The target was the bacterial RES domain-containing protein.

Target sequence: MELWRISNYADLSGIGGLRANGRWHSQGRRIVYLADHPAAALLEMLVHLDRDLLPSSFQLLRIAVPDAIAVETVDEGTLPSAWRTRIGLTRQIGDRWLDRDTSALLRVPSVIVPHARNYLLNPAHHDASAVTVAEIIKAPFDPRLLAT

Starting binder sequence: EPRWRRYSTDSVLEAPGGFEVIQELLDLAEELIEALEFPTPEIREDFRRKLRKLRRRARPLSREYERGEPDAIDIEALLMYIFGLAEEAEAAA

Predicted complex (target, then binder):
């Protein structure tokens, strides 16, 4: 399986989770956020960026996941209807998954893209070392994204 | 080698300092913009304007650090802007 991340931070240690909160975790936890497609990774990034400050290029990471790696799933159908605005709930779900340490990967619904799924990587899980950065790609943003 | 190239997203995330490392990066980006030889003064002024906007964008993150609740996406966005601005300035020189 291949997963994708746009980041200038080119490893999977999850140190950014130690330094800051995310949608599915509280600060103080190692975690990596991955997308199921490079287009989804790009869109997830673009919705958070100021278009006036966007650089000319981005760094795309292709992540190789062996087929033997167990993936737990958060089914959107089991979440309250307002889950997208309830960041305390989604952080609690991610924090509990990290505390259980039962899988290297958790598949979660994307807040931004309907039917898209994101994956959380727990770097502390013993299977996480088999998840690797297979390729680092420096790519230009399409000029139509930069022009106003 | 320019001083800003000694920094990377990895080294900033590994540093124990909170917002202070980000302020240092902004100051290094300013130093670079002022030291480079640009084809026209309008090009330098465009980079100065982007840097002023970037400093304004950094203020909410400083407040997040003061509350002890920095958001990872805000840190990564700001680092992308700073490193991108420095790279573009060097390319335009």
């Amino acid at each position: 399986m291949e997963l994708w991340r746009i980041s200038n931070y080119a490893d999977l240690s999850g140190i950014g989770g130690l330094r800051a909160n995310g949608r599915w975790h509280s600060q103080g936890r190692r975690i990596v956020y991955l997308a199921d497609h490079p287009a989804a990774a790009l869109l997830e990034m673009l919705v958070h960026l100021d278009r006036d400050l966007l650089p000319s290029s981005f760094q795309l990471l292709r992540i190789a996941v062996p087929d033997a790696i167990a993936v737990e799933t958060v089914d959107e159908g089991t979440l309250p209807s307002a889950w997208r605005t309830r960041i305390g709930l989604t952080r609690q779900i991610g924090d509990r998954w990290l505390d259980r340490d039962t899988s290297a990967l958790l598949r979660v619904p994307s807040v931004i893209v309907p039917h898209a799924r994101n994956y959380l990587l727990n770097p502390a899980h013993h299977d996480a070392s088999a998840v690797t950065v297979a390729e680092i790609i420096k790519a230009p943003f399409d000029p139509r994204l930069l022009a106003t | 080698e320019p001083r800003w190239r000694r920094y990377s997203t990895d080294s900033v995330l590994e540093a124990p300092g909170g917002f202070e490392v980000i302020q240092e990066l902004l100051d290094l980006a300013e130093e670079l913009i002022e030291a480079l030889e640009f084809p026209t003064p309008e090009i330098r002024e465009d980079f100065r304007r982007k840097l002023r906007k970037l400093r304004r964008r950094a203020r909410p993150l400083s407040r997040e650090y003061e509350r002890g609740e920095p958001d990872a996406i805000d840190i990564e966005a700001l680092l992308m802007y700073i490193f991108g601005l420095a790279e573009e300035a060097e390319a335009a020189a």

All structures and binding outcomes described here were predicted by computation, and none was measured experimentally.

## Round 1: Positions 69 and 71

Applied to the starting binder, Glu69 to Asp and Asp71 to Gly were together predicted to be detrimental to binding. Both residues lay in a loop at the edge of the interface, where Glu69 grazed target Asn21 and Gln27, and Asp71 grazed target Ala20, Asn21 and Arg91. Asp69 gained a backbone hydrogen bond to target Asn21, Gly71 only brushed that residue, and binder Pro70 lost its backbone pairing with it. Glycine may have loosened the loop enough to outweigh new polar contacts elsewhere, although its effect was not isolated. The starting design remained the baseline.

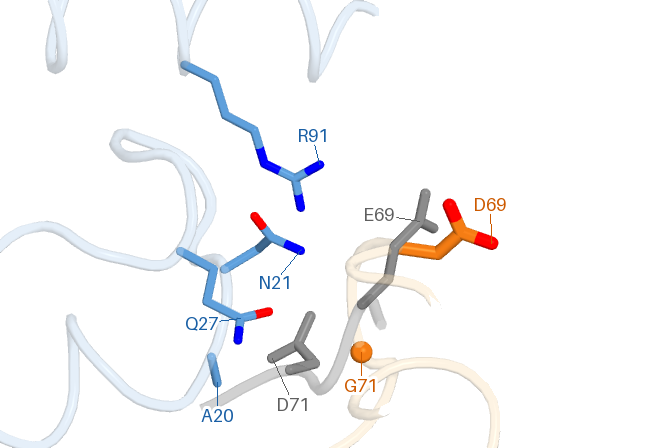
Binder Glu69 to Asp and Asp71 to Gly, with old side chains in gray, new ones in orange, and target Ala20, Asn21, Gln27 and Arg91 in blue. These views use one predicted model apiece and draw its polar contacts as dashes; a bond that most other predictions lack is treated as absent in the text.

## Round 2: Positions 9 and 84

The binder with Thr9 to Gln and Gly84 to Val was predicted to underperform the baseline by a wide margin. Thr9, in helix 1, had lightly touched target Tyr9, as Gly84, in helix 4, had target Pro55. The variant could not be placed reliably on the target, so its contacts were unknown. Both replacements added bulk near the interface, making crowding a possible cause. Neither was kept.

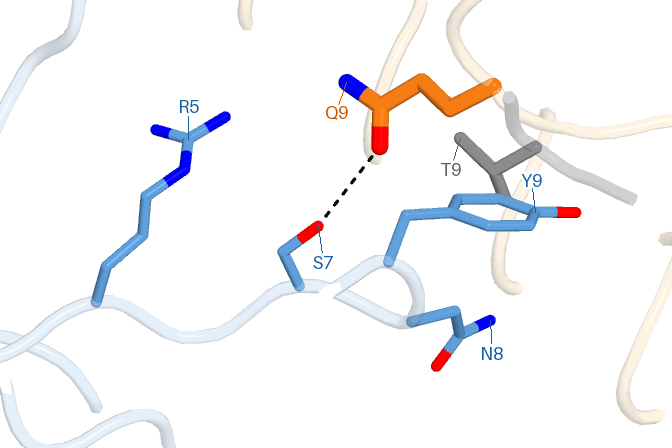
Binder Thr9 to Gln, with target Arg5, Ser7, Asn8 and Tyr9.

## Round 3: Position 73

Ile73 to Val on the binder left predicted binding flat against the baseline. This helix 4 position rested against target His48 with either side chain. Valine retains the branched, hydrophobic shape of isoleucine with one carbon fewer, which apparently sufficed for that contact. The baseline kept Ile73.

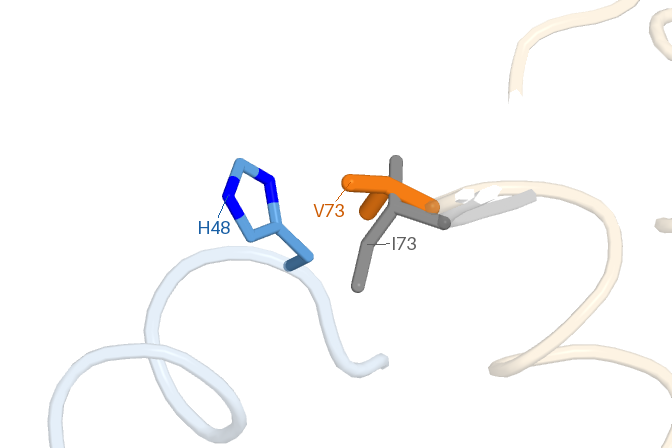
Binder Ile73 to Val, with target His48.

## Round 4: Positions 83 and 87

The variant with Phe83 to Arg and Glu87 to Ser was expected to bind far less avidly than the baseline. In binder helix 4, Phe83 had skimmed target Asn8, and Glu87 had formed a salt bridge with target Lys138. No dependable arrangement of the new complex emerged. Removing an acid while adding a base may have been unfavorable near that lysine, or the aromatic ring may have supported the binder's fold. The pair was discarded.

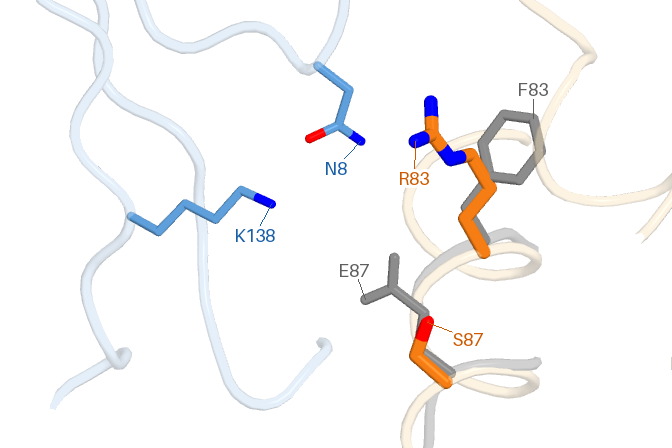
Binder Phe83 to Arg and Glu87 to Ser, with target Asn8 and Lys138.

## Round 5: Positions 80 and 88

The binder replacements Met80 to Ser and Glu88 to Asn were predicted to be strongly detrimental to binding. Met80 had reached from helix 4 into a hydrophobic patch of target Met45, Leu49 and Pro55, while Glu88 had hydrogen-bonded to the backbone of target Ser56. The variant had no well-defined binding mode. A short, polar serine would probably cover that patch poorly, though the change at position 88 could also have contributed. The baseline was unchanged.

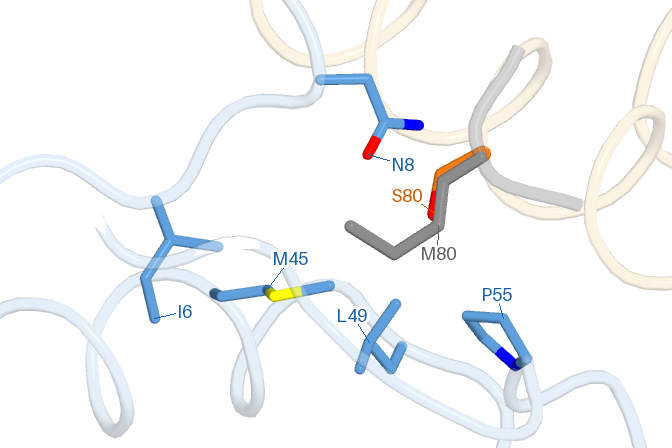
Binder Met80 to Ser, with target Ile6, Asn8, Met45, Leu49 and Pro55.

## Round 6: Positions 57 and 80

The binder with Arg57 to Lys and Met80 to Trp underperformed the baseline in predicted binding. Arg57, in helix 3, had paired with target Asp50 and leaned on target Leu53. The variant's placement was too uncertain to assign new contacts. Lysine preserved the positive charge, whereas tryptophan put a large, rigid ring where flexible methionine had fitted the hydrophobic patch. A poor fit at position 80 was therefore plausible but unproven. Neither replacement was carried forward from this round.

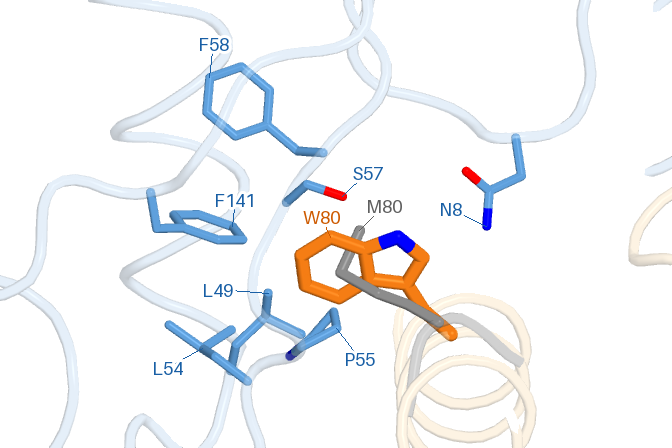
Binder Met80 to Trp, with target residues including Leu49, Pro55, Phe58 and Phe141.

## Round 7: Positions 70 and 84

Pro70 to Thr and Gly84 to Val on the binder brought computed binding down relative to the baseline. Thr70 preserved proline's contact with target Ala20 and its backbone pairing with target Asn21, and added further hydrogen bonding there. Val84 pressed against target Pro55, which glycine had scarcely reached, while binder Tyr81 shifted its packing from target Asp50 to Pro55.

These contacts did not clearly explain the decline. Both variants containing Val84 fared poorly, hinting that this position preferred a small residue, although valine was never tested alone. The pair was not retained.

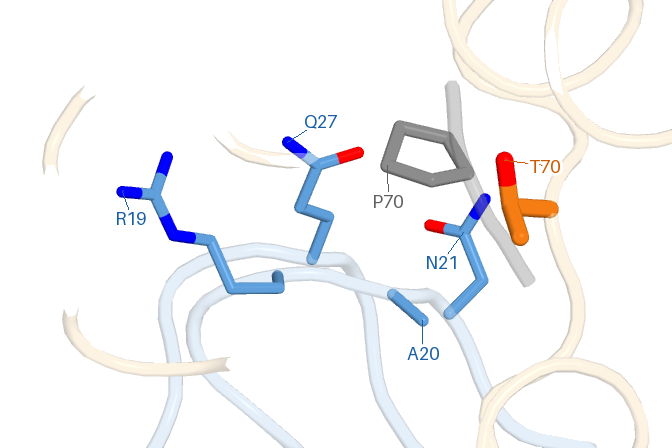
Binder Pro70 to Thr, with target Arg19, Ala20, Asn21 and Gln27.

## Round 8: Position 13

The Leu13 to Trp variant was expected to bind about as well as the baseline. In binder helix 1, leucine had lain against target Gly16 and made a backbone hydrogen bond to target Arg19. Tryptophan kept both and spread over target Ile15, Arg19 and Ala20. The site evidently had room for a large ring, but the broader contact brought no predicted benefit, and Leu13 stayed.

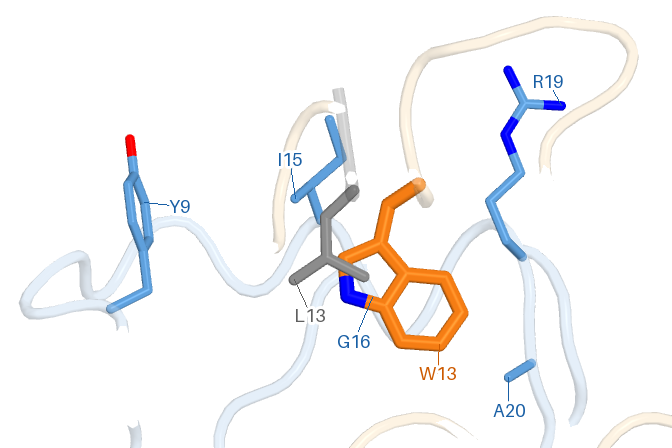
Binder Leu13 to Trp, with target Tyr9, Ile15, Gly16, Arg19 and Ala20.

## Round 9: Positions 14 and 76

Applied together to the binder, Glu14 to Ile and Glu76 to Gln were predicted to be neutral for binding. Ile14, in helix 1, maintained the contact with target Ile15 and added a backbone hydrogen bond to target Arg19. In helix 4, uncharged Gln76 gave up the salt bridge to target Arg5 and only grazed it. The gain may have offset the loss, or both may have mattered little. The baseline retained both glutamates.

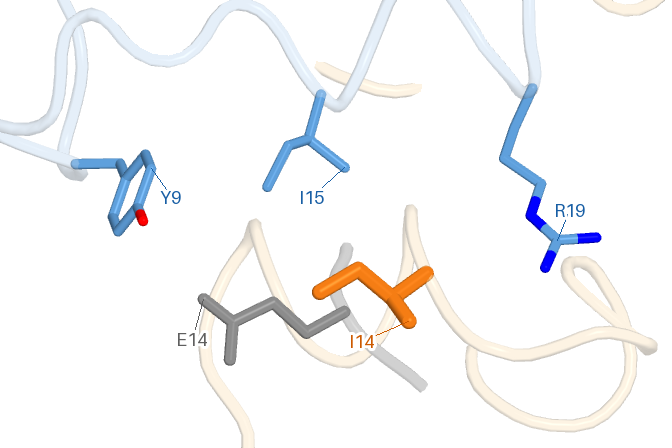
Binder Glu14 to Ile, with target Tyr9, Ile15 and Arg19.

## Round 10: Positions 10 and 81

The binder with Asp10 to Lys and Tyr81 to Gln was predicted to outbind the baseline by a wide margin. In helix 1, Asp10 had rested on target Tyr9 with its negative charge close to that of target Asp11. Lys10 kept the tyrosine contact and replaced the likely repulsion with a salt bridge. In helix 4, Gln81 no longer packed against target Asp50 but, like tyrosine, hydrogen-bonded to its backbone and contacted target Leu49 and Leu53.

Elsewhere, binder Thr9, Arg49 and Lys50 engaged target Asn8, Asp52 and Leu53, respectively, while binder Glu87 lost its bridge to target Lys138. The charge reversal offered the simplest explanation, but the slimmer residue at position 81 might also have helped the helices settle. Both replacements entered the new baseline.

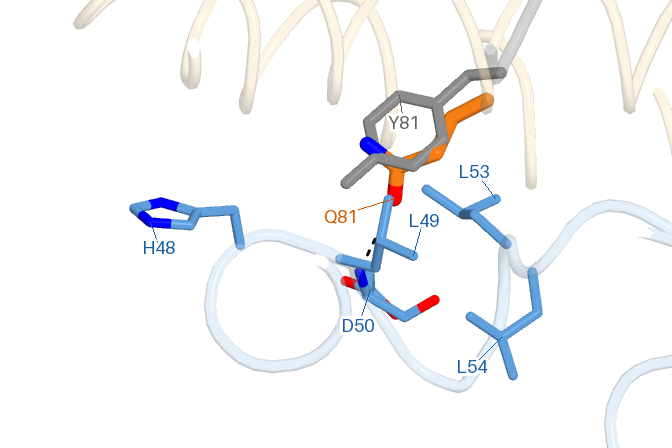
Binder Tyr81 to Gln, with target His48, Leu49, Asp50, Leu53 and Leu54.

## Round 11: Positions 15 and 80

With Ala15 to Ser and Met80 to Ile on the binder, modelled binding was level with the baseline. Loop position 15 made only glancing contact with target Arg19 before and after. Met80 packed against target Met45 in this baseline, and Ile80 reached both Met45 and Pro55. Alongside the serine and tryptophan variants, this suggested that a medium-sized hydrophobic side chain suited the patch. Neither replacement was adopted.

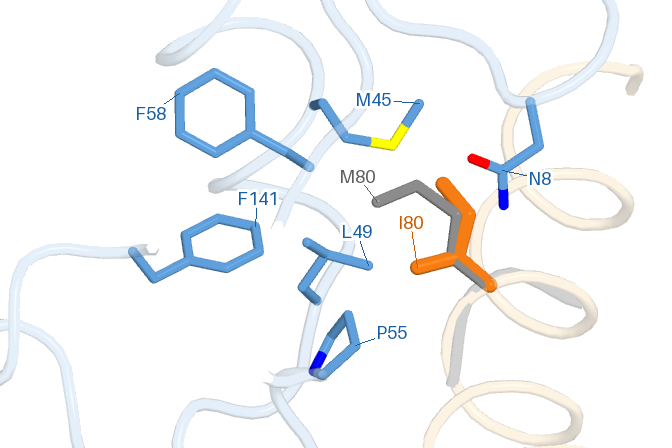
Binder Met80 to Ile, with target residues including Met45, Leu49 and Pro55.

## Round 12: Positions 70 and 81

The variant with Pro70 to Asn and Gln81 to Lys was expected to bind less avidly than the baseline. Binder Asn70 reproduced proline's contacts with target Ala20 and Asn21. Binder Lys81 still lay against target Leu49 and Leu53, but exchanged the hydrogen bond to the backbone of target Asp50 for a salt bridge with its side chain. Meanwhile, binder Arg49 lost its bridge to target Asp52.

Because binder helix 3 already supplied positive charges near target Asp50, another may have been worth less than the hydrogen bond it displaced. The replacements were not tested separately, and both were dropped.

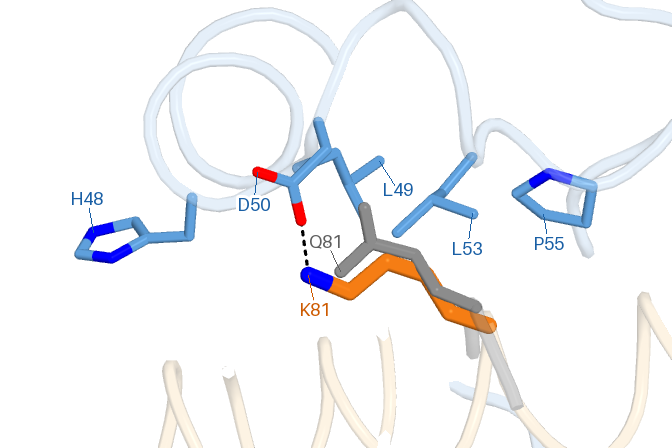
Binder Gln81 to Lys, with target His48, Leu49, Asp50, Leu53 and Pro55.

## Round 13: Positions 50 and 70

The binder replacements Lys50 to Ser and Pro70 to Leu were predicted to have little effect on binding. The shorter Ser50, in helix 3, largely withdrew from target Leu53. Leu70 lost the packing against target Ala20 but held the backbone hydrogen bonds to target Asn21. Either the lost packing was dispensable, or new contacts from binder Asp74 and Ala77 to target His48 and Leu49 helped compensate. The baseline stayed as it was.

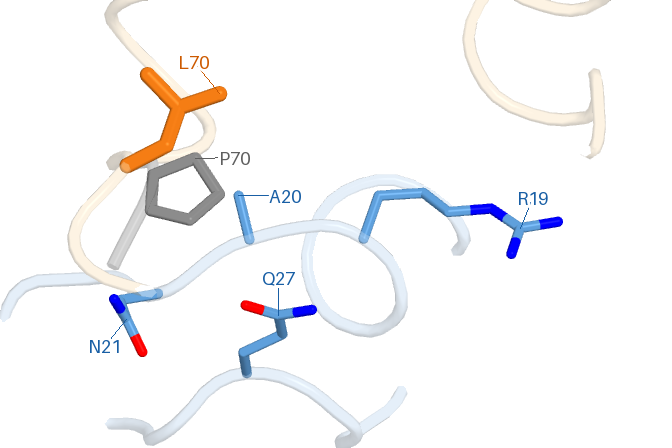
Binder Pro70 to Leu, with target Arg19, Ala20, Asn21 and Gln27.

## Round 14: Positions 54 and 77

The binder with Leu54 to Trp and Ala77 to Ile fell far short of the baseline in predicted binding. Trp54, in helix 3, contacted target Leu53 as leucine had. Ile77, in helix 4, extended alanine's contact with target His48 to Leu49. However, the salt bridges from binder Arg49 to target Asp52 and from binder Lys53 to target Asp50 disappeared. Extra bulk at either position may have shifted helix 3 against the target's acidic loop. Both replacements were rejected.

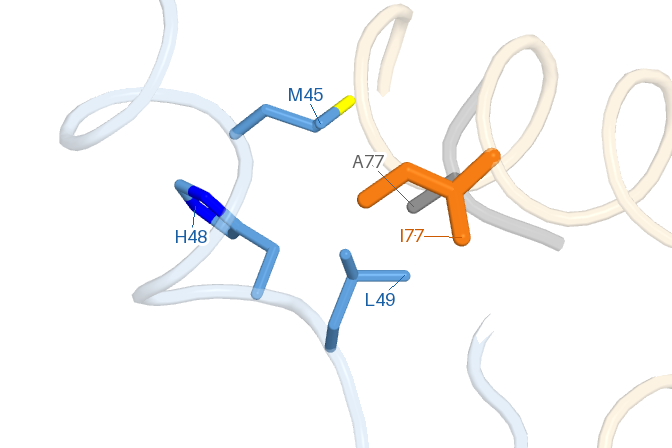
Binder Ala77 to Ile, with target Met45, His48 and Leu49.

## Round 15: Position 75

Ile75 to Met on the binder lowered computed binding relative to the baseline. This helix 4 residue was peripheral: isoleucine brushed target Ala20, and methionine brushed both Arg19 and Ala20. Binder Asp74 gained a hydrogen bond to target His48, and binder Leu13 lost its packing against target Gly16. Both shifts had also occurred without penalty in round 13, so the contacts left the decline unexplained. Ile75 was retained.

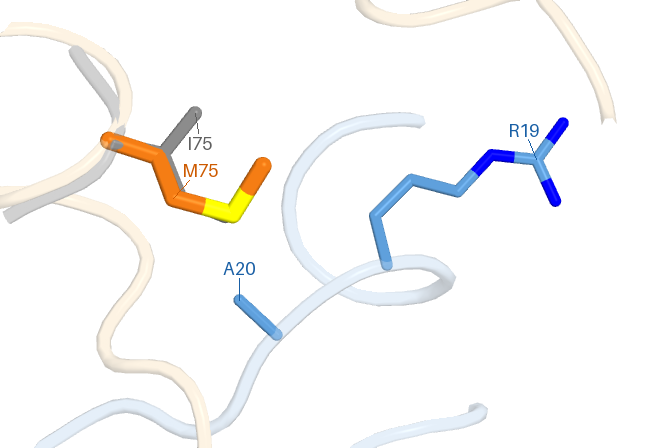
Binder Ile75 to Met, with target Arg19 and Ala20.

## Round 16: Position 18

The Gly18 to Leu variant was expected to bind more avidly than the baseline. Gly18, in binder helix 2, had made no persistent contact with the target, whereas leucine packed against target Arg19. That arginine also gained hydrogen bonds with binder Pro16 and Tyr65, while losing its bond with binder Glu14.

Arginine has a nonpolar stem beneath its charged tip, and leucine may have steadied it among these partners. Leucine also favors a helix more than glycine does, which could have stabilized the binder locally. This variant became the baseline.

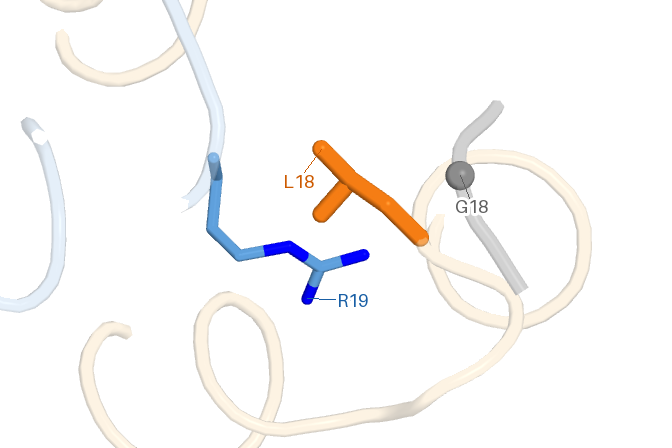
Binder Gly18 to Leu, with target Arg19.

## Round 17: Positions 57 and 70

Applied to this binder, Arg57 to Lys and Pro70 to Ala were predicted to be beneficial for binding. Lys57 preserved arginine's packing and salt bridge with target Asp50 and also reached target Leu53. In the baseline containing Leu18, Pro70 had only skimmed target Ala20 and Asn21, and Ala70 restored the backbone hydrogen bonds to Asn21.

A less constrained loop, a better-fitting lysine or both could have accounted for the gain. The result also made Trp80 the likelier cause of the decline in round 6. Lys57 and Ala70 were both carried forward.

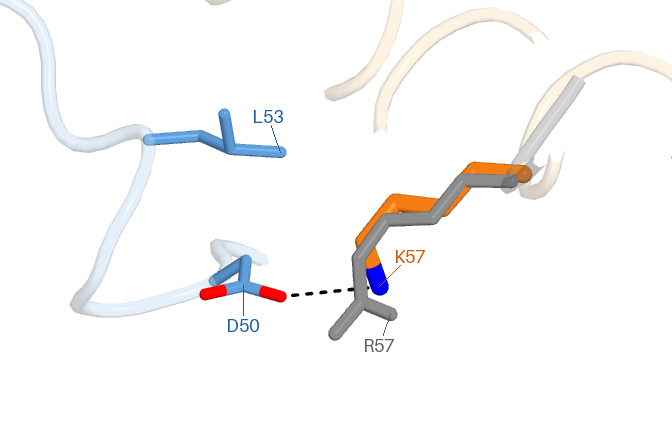
Binder Arg57 to Lys, with target Asp50 and Leu53.

## Round 18: Positions 18 and 69

The binder with Leu18 to Pro and Glu69 to Pro was predicted to underperform the baseline. Leu18 touched target Arg19 only lightly in this baseline, and Pro18 made no lasting contact. Position 69 grazed target Asn21 with either residue. Hydrogen bonding to target Arg19 shifted from binder Pro16 back to Glu14, and binder Lys57 lost its salt bridge with target Asp50. Proline restricts the backbone and lacks an amide hydrogen, so it may have distorted helix 2, the loop around position 69 or both. Neither replacement was kept.

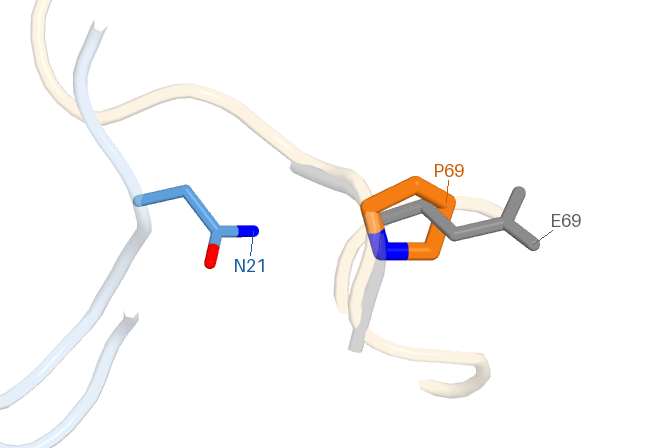
Binder Glu69 to Pro, with target Asn21.

## Final design and target preferences

The best design was that of round 17, which differed from the start by Asp10 to Lys, Gly18 to Leu, Arg57 to Lys, Pro70 to Ala and Tyr81 to Gln. Its predicted binding was far better than that of the starting binder, and its interface was modelled with confidence.

Final binder sequence: EPRWRRYSTKSVLEAPGLFEVIQELLDLAEELIEALEFPTPEIREDFRRKLRKLRRKARPLSREYERGEADAIDIEALLMQIFGLAEEAEAAA

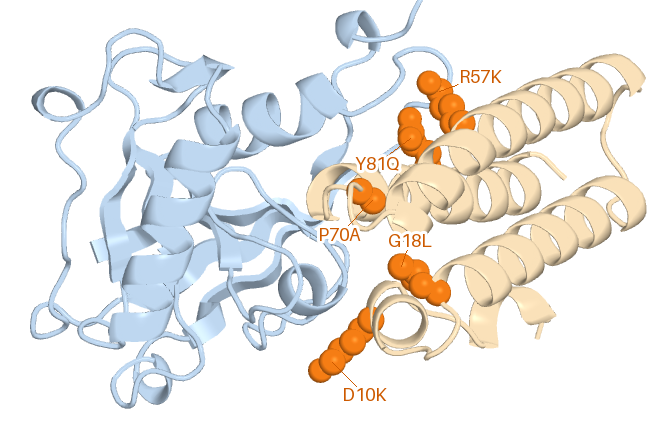
The whole final complex, with the target in pale blue, the binder in pale orange and the side chains that differ from the start as orange spheres.

The predictions favored a binder that met the target's acidic residues with positive charge: Lys10 opposite target Asp11, and Arg49, Lys53 and Lys57 opposite target Asp50 and Asp52. Along binder helix 4, they favored modestly sized side chains against target Met45, His48, Leu49 and Leu53. These were isoleucine or valine at 73, alanine at 77, methionine or isoleucine at 80, and glutamine at 81, which also hydrogen-bonded to the backbone of target Asp50. They further favored leucine at binder position 18, beside target Arg19, and a backbone at positions 70 and 72 able to pair with target Asn21.

The predictions disfavored methionine at binder position 75. With less certainty, because these residues were changed in pairs, they also argued against an acid at 10, a very small polar or very bulky residue at 80, added bulk at 54, 77 or 84, and lysine at 81. The same caution applied to arginine at 83 with serine at 87, and to new glycine or proline at 18, 69 or 71. Broader contact alone did not reliably improve predicted binding, which tended to be best when charges were complementary and side chains fitted without displacing neighboring salt bridges and backbone hydrogen bonds.